Tuning a nanobody against a mannose-6-phosphate isomerase domain protein

The target is a protein from the Terrabacteria group that contains a mannose-6-phosphate isomerase type II C-terminal domain. The site of interest spans several strands and nearby loops, where hydrophobic side chains lie beside glutamates and serines.

Target sequence: MNMYKNSQQETVERPWGNYTVLHQDAGYKVKIIEVNPGSKLSLQLHHKRSEHWVVLSGEAKITRDEEIFVLKPQESIDIPKEAKHRLENPTKVPLSIIEIQNGDYLEEDDIVRFDDIYGRTNS

The binder is a nanobody of 113 residues, which starts as: QVQLQESGGGLVQPGGSLRLSCAASGTLFIFSAFGWYRQAPGKERELVASISITGRTNYAESVEGRFTISRDNVKNTLYLQMNSLKPEDTAMYYCRDYATGSWGQGTQVTVSS

Here is the predicted structure of the unmutated complex.
């Protein structure tokens, strides 16, 4: 059963998992992100937004610039504008996080990907 | 202080069905993903099925099509419906809360004629 039954919230499928925008308004956007076992997002940065990630369930391996973090549920990390970052699920169980985006421009085209292992361009 | 209590195991003939339950307390159930695992004598504990916070499921190949994991967020209970049971499904079955890492005590399933 989908915990978020409001039909106005759209889940977007990705090769690594999915995300759902839970709420947005001027200056911020809140998503839940689910990462499949053994999957990872591309190494990326954003020019116009920062992000705050909170782990809900599972365990996250996080790259931020030159640092690697392993976060457990209830732990969090800030991702400043322009910081290279990657979210990975190195485990055999689902990973879920809340992502809070802050900035003046929060459209999905504000992304630079460095190692898109899924062959995506301009996505 | 998370507690997970499995129930519903027992002795069943091949081809039969059982429904396992895992009652959870001391956790914020709706913000956790869960899994069912099993361990046969002399073998490693293996993942059988998992269910994410939003209800997405995954299954081991050996049980796909026969087992169904589900969750009741009102009763804070995880289920495993096991159909078309085979002798090789005989094992101790455990639930696991991925937000806390906690395990239940297990419930025995024995498939024998």
């Amino acid at each position: 059963m989908n915990m978020y039954k409001n039909s106005q919230q759209e889940t977007v499928e990705r090769p690594w998992g999915n995300y759902t925008v839970l709420h947005q308004d001027a200056g911020y956007k809140v998503k839940i992100i689910e990462v499949n076992p053994g999957s990872k997002l591309s190494l990326q940065l954003h020019h116009k937004r920062s992000e705050h990630w909170v782990v809900l369930s599972g365990e996250a391996k996080i790259t931020r610039d030159e640092e690697i973090f392993v976060l457990k549920p209830q732990e969090s990390i800030d991702i400043p504008k322009e910081a290279k970052h990657r979210l990975e699920n190195p485990t055999k169980v689902p990973l879920s996080i809340i992502e809070i985006q802050n900035g003046d421009y929060l459209e999905e085209d504000d992304i630079v990907r460095f190692d898109d292992i899924y062959g995506r361009t301009n996505s | 202080q998370v507690q997970l209590q499995e129930s519903g195991g027992g002795l069943v003939q091949p081809g039969g069905s059982l429904r396992l339950s895992c009652a959870a307390s001391g956790t914020l159930f709706i913000f956790s993903a869960f899994g069912w695992y099993r361990q046969a004598p002399g073998k490693e504990r293996e993942l059988v099925a998992s269910i994410s916070i939003t209800g997405r499921t995954n299954y081991a190949e050996s049980v796909e099509g026969r087992f169904t994991i589900s969750r009741d967020n009102v009763k804070n209970t995880l289920y495993l419906q096991m159909n078309s049971l085979k002798p090789e499904d005989t094992a101790m079955y455990y639930c696991r809360d991925y937000a806390t890492g906690s395990w239940g005590q297990g419930t025995q399933v024995t498939v024998s004629s």

Residues are numbered sequentially along each chain, not by an antibody scheme. All the structures and binding outcomes here come from computation, and none has been measured.

At the start, the nanobody's CDR2 loop places Ser52 and Thr54 at target Glu34, Ile53 against target Ile32, Leu56 and Ser96, and Arg56 in a salt bridge with target Glu13. Ala33 in CDR1, with Tyr98 and Ala99 in CDR3, meets the target around Ser57 and Pro94. Each step mutates the running best, the highest-ranked design so far.

What does Ser52Thr/Arg56Lys do in CDR2? It ranks far higher and becomes the running best. Threonine keeps serine's hydrogen bond to target Glu34 and, with its extra methyl group, also rests against Glu34 and Pro94. Lysine preserves the salt bridge to target Glu13 and adds a hydrogen bond to Asn36, while binder Ala33 loses touch with target Pro94. Both mutations gain contacts, so this step cannot divide the credit.

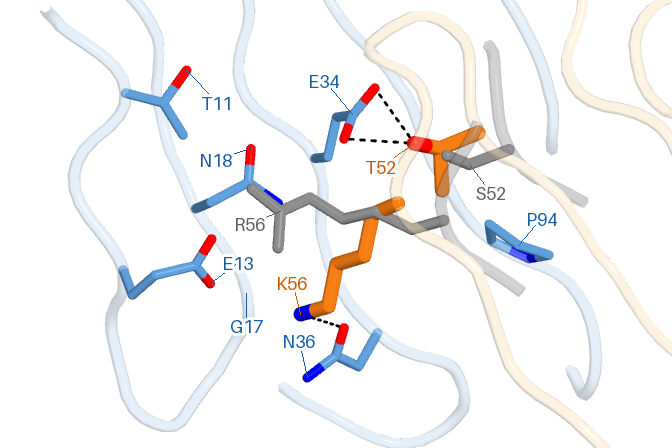
Ser52Thr/Arg56Lys near target Glu13, Glu34, Asn36 and Pro94, with old side chains in gray, new ones in orange and target residues in blue. Here and below, any dashes link polar atoms that lie close in one sampled model; the text goes by what most predictions agree on, which may be fewer bonds.

How does Phe31Arg/Ile53Phe fare? The pair ranks far lower and is dropped. Phe31 in CDR1 only grazes target Leu56 and Ser57, whereas Ile53 in CDR2 nestles against target Ile32, Leu56 and Ser96. The variant has no reliable modelled placement, so the new charge, the bulkier ring or both could be responsible.

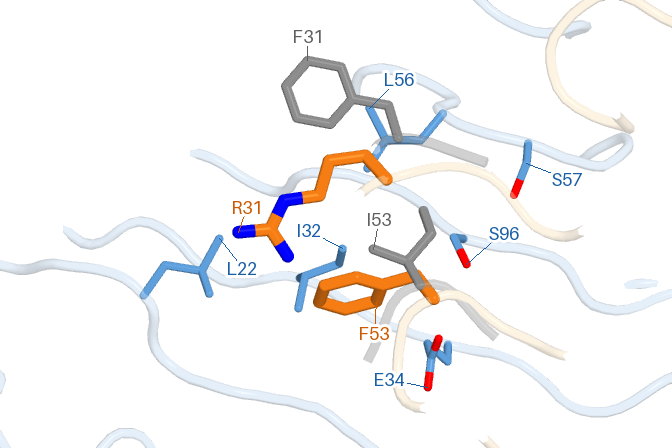
Phe31Arg/Ile53Phe with target Ile32, Leu56, Ser57 and Ser96.

And Asn58Phe, further along CDR2? This mutation is predicted to stabilize the complex and is carried forward. Asparagine has no lasting contact with the target, but the phenyl ring lies against target Asn36, Pro37 and Pro94. Aromatic rings pair well with prolines, which probably explains the gain. Elsewhere, binder Ser50 now touches target Pro94, and binder Ala99 gives up a backbone hydrogen bond to target Ser57.

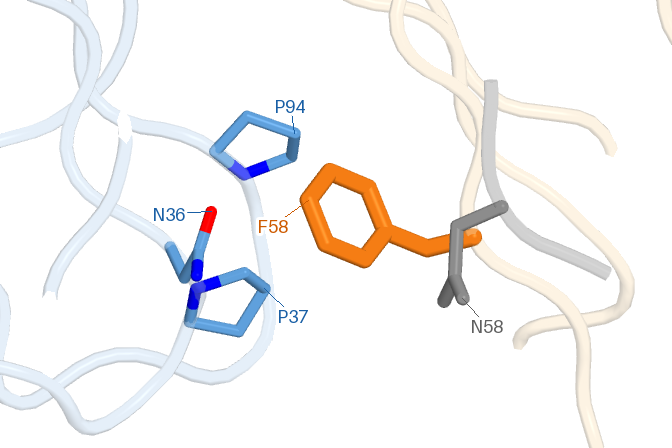
Asn58Phe beside target Asn36, Pro37 and Pro94.

What happens with Ser32Tyr/Tyr98Arg? It is predicted to destabilize the complex greatly, so the running best stands. Ser32 in CDR1 hardly reaches target Ser57, but Tyr98 in CDR3 covers target Val93 and Pro94 and shares a backbone hydrogen bond with Gly58. Losing that aromatic contact is a plausible cause, though two mutations and an uncertain structure leave the matter open.

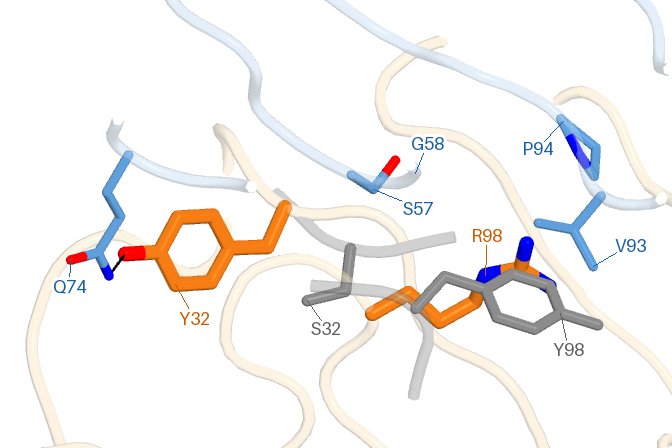
Ser32Tyr/Tyr98Arg near target Ser57, Gly58, Val93 and Pro94.

Where does Ser50Arg/Thr52Ile land? It ranks far lower and is set aside. In the running best, both CDR2 residues touch target Pro94, and Thr52 hydrogen bonds to target Glu34. Isoleucine has no hydroxyl for that bond, and arginine needs much more room than serine. Either could matter, and the variant's own contacts cannot be modelled with confidence.

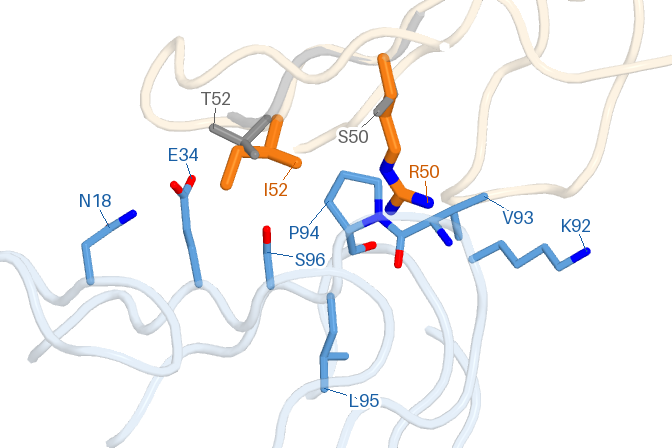
Ser50Arg/Thr52Ile laid onto the earlier design's pose, with target Glu34, Pro94 and Ser96.

What about Ser32Ile/Tyr98Asn, in CDR1 and CDR3? This pair ranks far lower than the running best and is not kept. No dependable binding arrangement emerges. Asparagine is too small and polar to imitate the tyrosine ring over target Val93 and Pro94, so suspicion again falls on binder position 98, although the peripheral Ser32 has changed too.

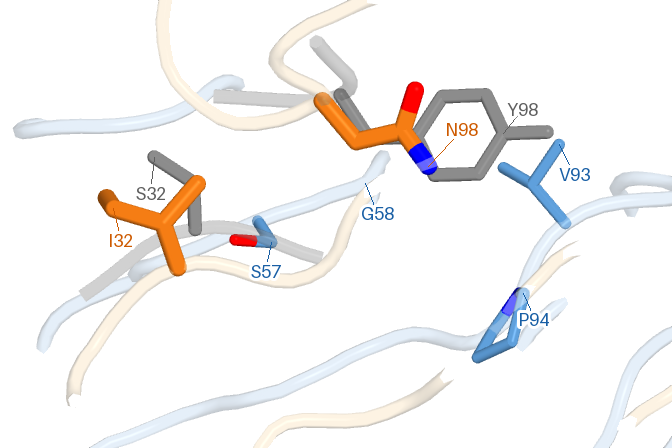
Ser32Ile/Tyr98Asn with target Ser57, Gly58, Val93 and Pro94.

What is the effect of Phe31Leu? The ranking is about unchanged, and Phe31 stays. Leucine skims target Leu56 and Ser57 just as phenylalanine does, which suggests that the ring at this CDR1 position adds little to the interface.

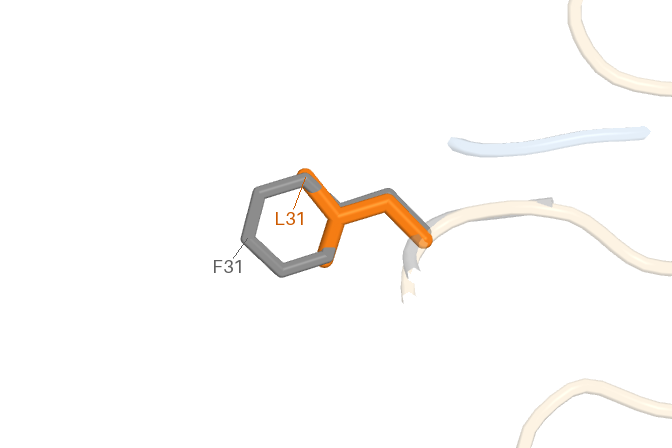
Phe31Leu, with no target residue close enough to be drawn.

How does Lys56Arg compare? It is predicted to destabilize the complex, so lysine remains in CDR2. Arginine still forms the salt bridge with target Glu13, but the hydrogen bond to target Asn36 disappears. Positive charge alone seems insufficient: lysine's compact tip may serve both partners better than arginine's broad, flat one.

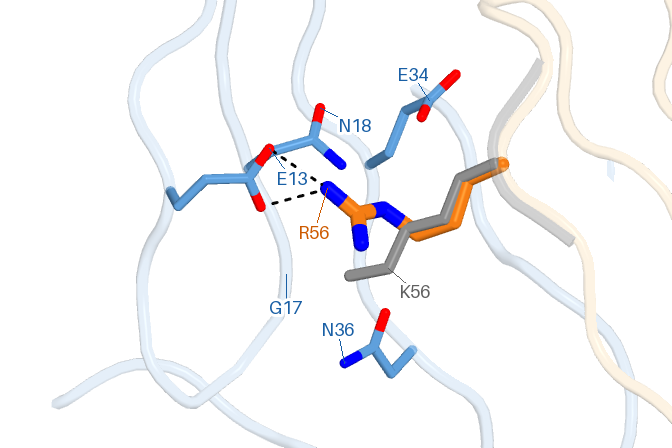
Lys56Arg near target Glu13, Glu34 and Asn36.

What comes of Phe31Lys/Tyr98Arg? The design ranks far lower and is discarded, with no trustworthy position on the target. Lysine replaces a CDR1 residue on the fringe of the site, and arginine replaces the CDR3 ring that covers target Val93 and Pro94. Every variant lacking Tyr98 so far has fallen sharply, which implicates that loss without isolating it.

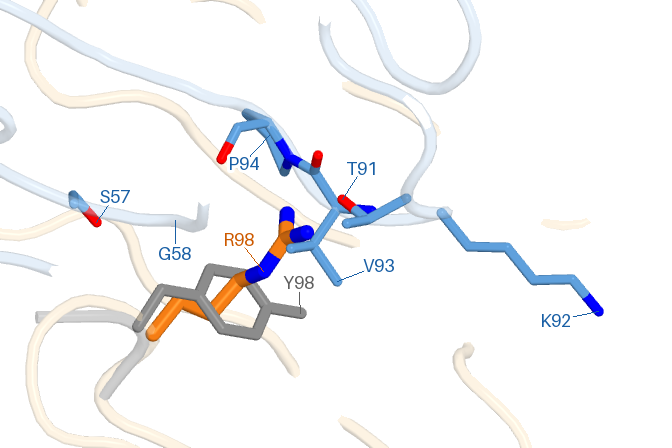
Tyr98Arg in the variant laid onto the earlier design's pose, with target Gly58, Val93 and Pro94.

How does Ala99Tyr play out in CDR3? It ranks lower, and alanine is retained. The small methyl group sits against target Ser57, whereas tyrosine reaches target Leu56 and Gln74 instead. Binder Ala33 also loses its backbone hydrogen bond to target Ser57. The new contacts apparently fail to repay the disturbed fit around that serine.

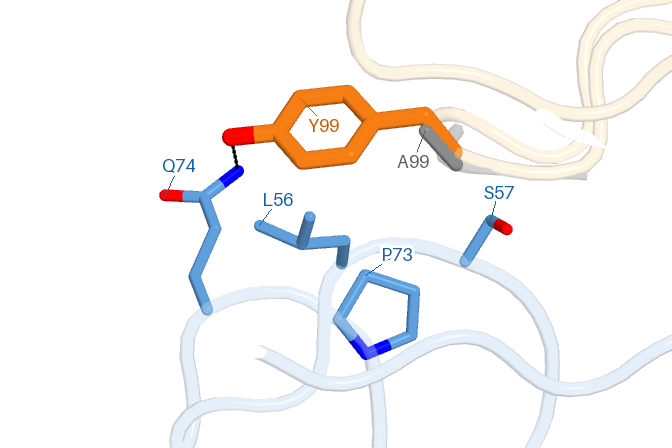
Ala99Tyr among target Leu56, Ser57, Pro73 and Gln74.

What does Ile53Phe do by itself? It is predicted to destabilize the complex markedly, so Ile53 stays. Phenylalanine keeps the contact with target Ile32 and the backbone hydrogen bond to Glu34, but leans on Glu34 in place of Leu56 and Ser96. The backbone bond from binder Ala33 to target Ser57 goes too. This patch seems to need a particular shape as well as hydrophobicity, and the mutation could by itself account for the earlier Phe31Arg/Ile53Phe result.

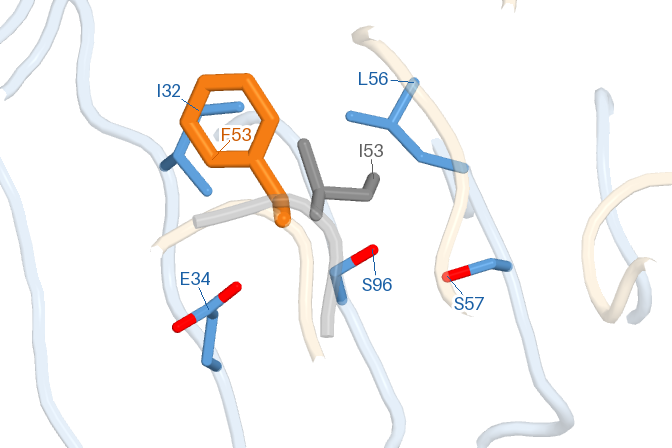
Ile53Phe with target Ile32, Glu34, Leu56 and Ser96.

And Thr54Asp, next door in CDR2? It ranks far lower and is rejected. Threonine lies against target Glu34 and hydrogen bonds to it through both backbone and side chain. The variant's structure is too uncertain to read, but swapping a hydroxyl for a negative charge beside a glutamate probably turns attraction into repulsion.

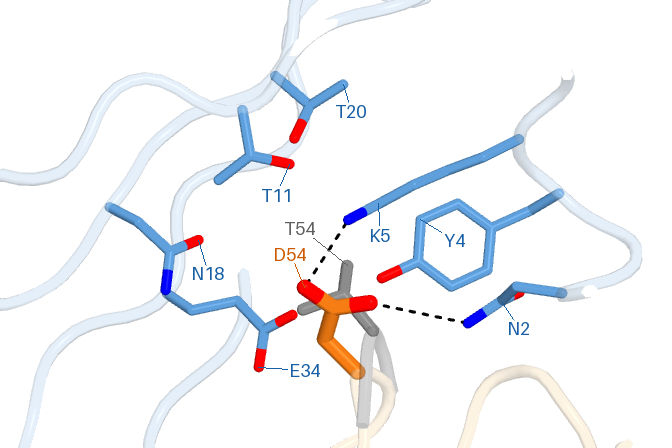
Thr54Asp near target Asn18, Thr20 and Glu34.

What follows from Ser50Leu? The mutation is predicted to destabilize the complex severely, and serine is kept. Ser50, at the start of CDR2, touches target Pro94, while the leucine variant cannot be placed reliably. Leucine might seem a natural partner for proline, but there may be too little space, a reading that also fits the earlier variant with arginine here.

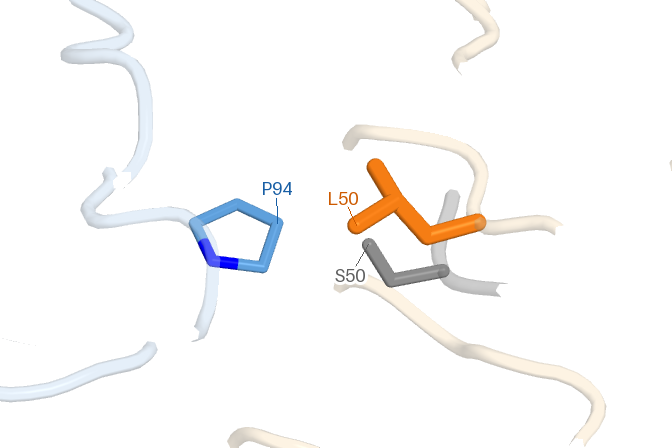
Ser50Leu beside target Pro94.

How does Ala33Asn fare in CDR1? It ranks higher and joins the running best. Asparagine retains alanine's backbone hydrogen bond to target Ser57, settles against that residue, and adds hydrogen bonds to target Ser96 and the backbone of Pro94. Binder Tyr98 and Ala99 also gain backbone hydrogen bonds to target Ser57. An amide can both donate and accept such bonds, which likely suits this polar spot.

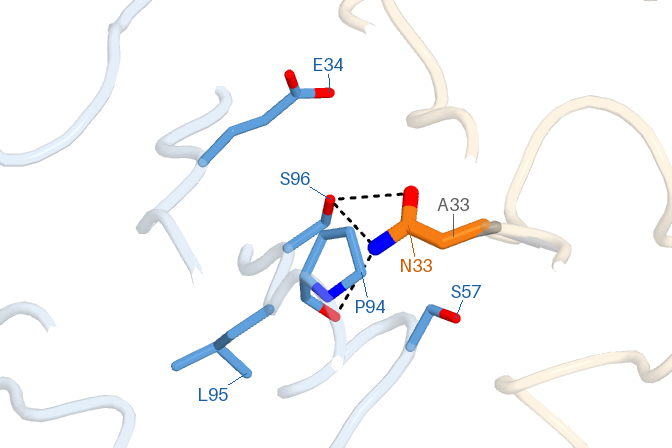
Ala33Asn with target Ser57, Pro94 and Ser96.

Where does Phe58His come out? It ranks lower, leaving phenylalanine in CDR2. The phenyl ring's contacts with target Asn36, Pro37 and Pro94 vanish, histidine finds no steady replacement, and binder Tyr98 loses its backbone bond to target Ser57. Like the original asparagine, histidine is smaller and more polar, so this surface appears to prefer a larger, nonpolar ring.

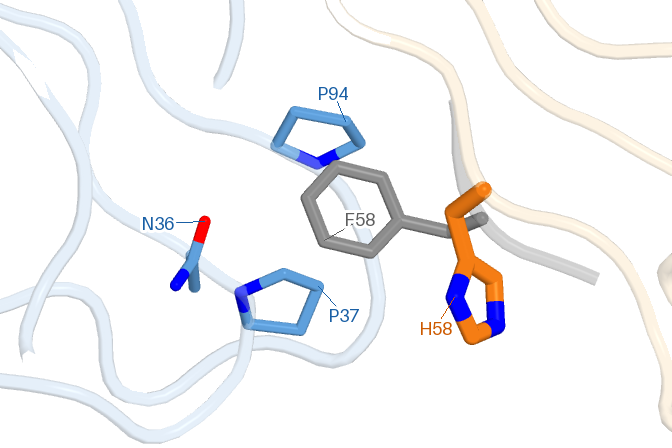
Phe58His beside target Asn36, Pro37 and Pro94.

What happens with Asn33Ser? It is predicted to destabilize the complex, and Asn33 remains in CDR1. Serine hydrogen bonds to target Ser57 but lacks asparagine's links to Pro94 and Ser96. The backbone bonds from binder Tyr98 and Ala99 to target Ser57 also go. Serine, like alanine, is probably too short to bridge these parts of the target.

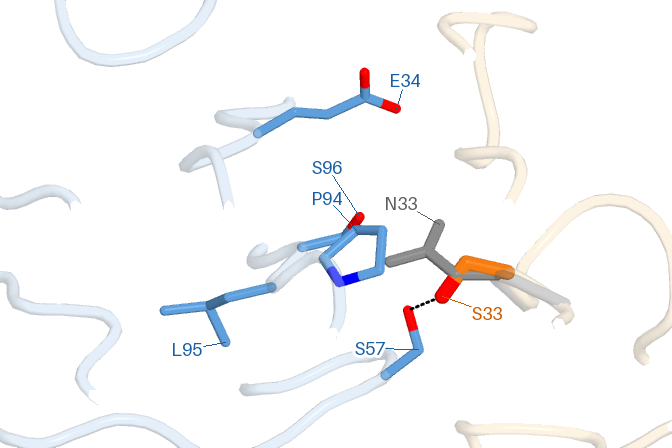
Asn33Ser with target Ser57, Pro94 and Ser96.

What does Ser32Lys do? It ranks about level with the running best, which keeps serine. Either side chain merely brushes target Ser57, so this CDR1 position seems to have room to spare. That points further toward Tyr98 as the costly loss in the earlier pairs, though tyrosine and isoleucine at position 32 are untested alone.

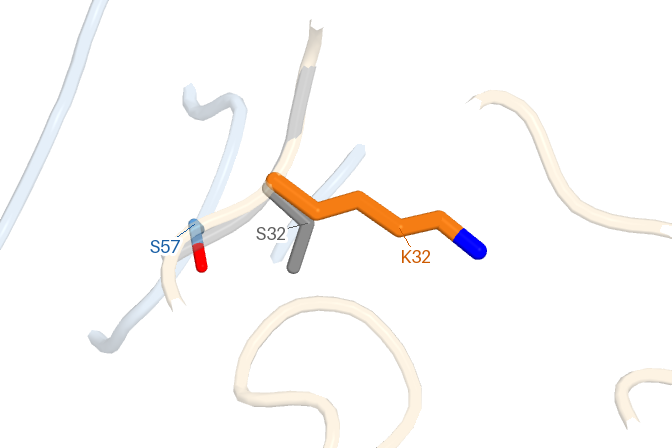
Ser32Lys near target Ser57.

The overall best design carries Ala33Asn/Ser52Thr/Arg56Lys/Asn58Phe. It ranks far higher than the starting nanobody, and its interface is predicted with confidence.

Its sequence is: QVQLQESGGGLVQPGGSLRLSCAASGTLFIFSNFGWYRQAPGKERELVASITITGKTFYAESVEGRFTISRDNVKNTLYLQMNSLKPEDTAMYYCRDYATGSWGQGTQVTVSS

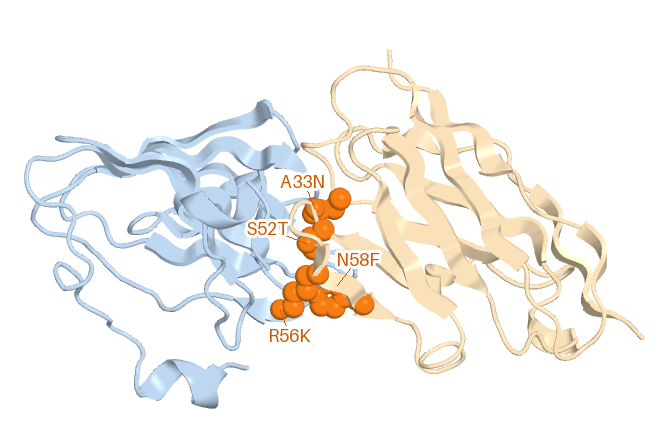
The whole final complex, with the target in pale blue, the binder in pale orange and the side chains that differ from the start as orange spheres.

For this target, the predictions favor a CDR2 fitted closely around target Glu34. That means threonines at binder positions 52 and 54 to hydrogen bond with it, a branched aliphatic Ile53 on target Ile32 and Leu56, and Lys56 linking target Glu13 and Asn36. Around target Pro94 they favor a small Ser50, a nonpolar ring at binder position 58 and probably Tyr98, whose support comes only from paired mutations. Binder Asn33 ties target Ser57 to Pro94 and Ser96, with a small Ala99 alongside.

The predictions disfavor extra bulk at binder positions 50, 53 and 99, a negative charge at 54, arginine at 56, smaller polar residues at 58 and shorter side chains at 33. Binder positions 31 and 32 lie at the edge of the site, where the single mutations tried make little difference to predicted binding.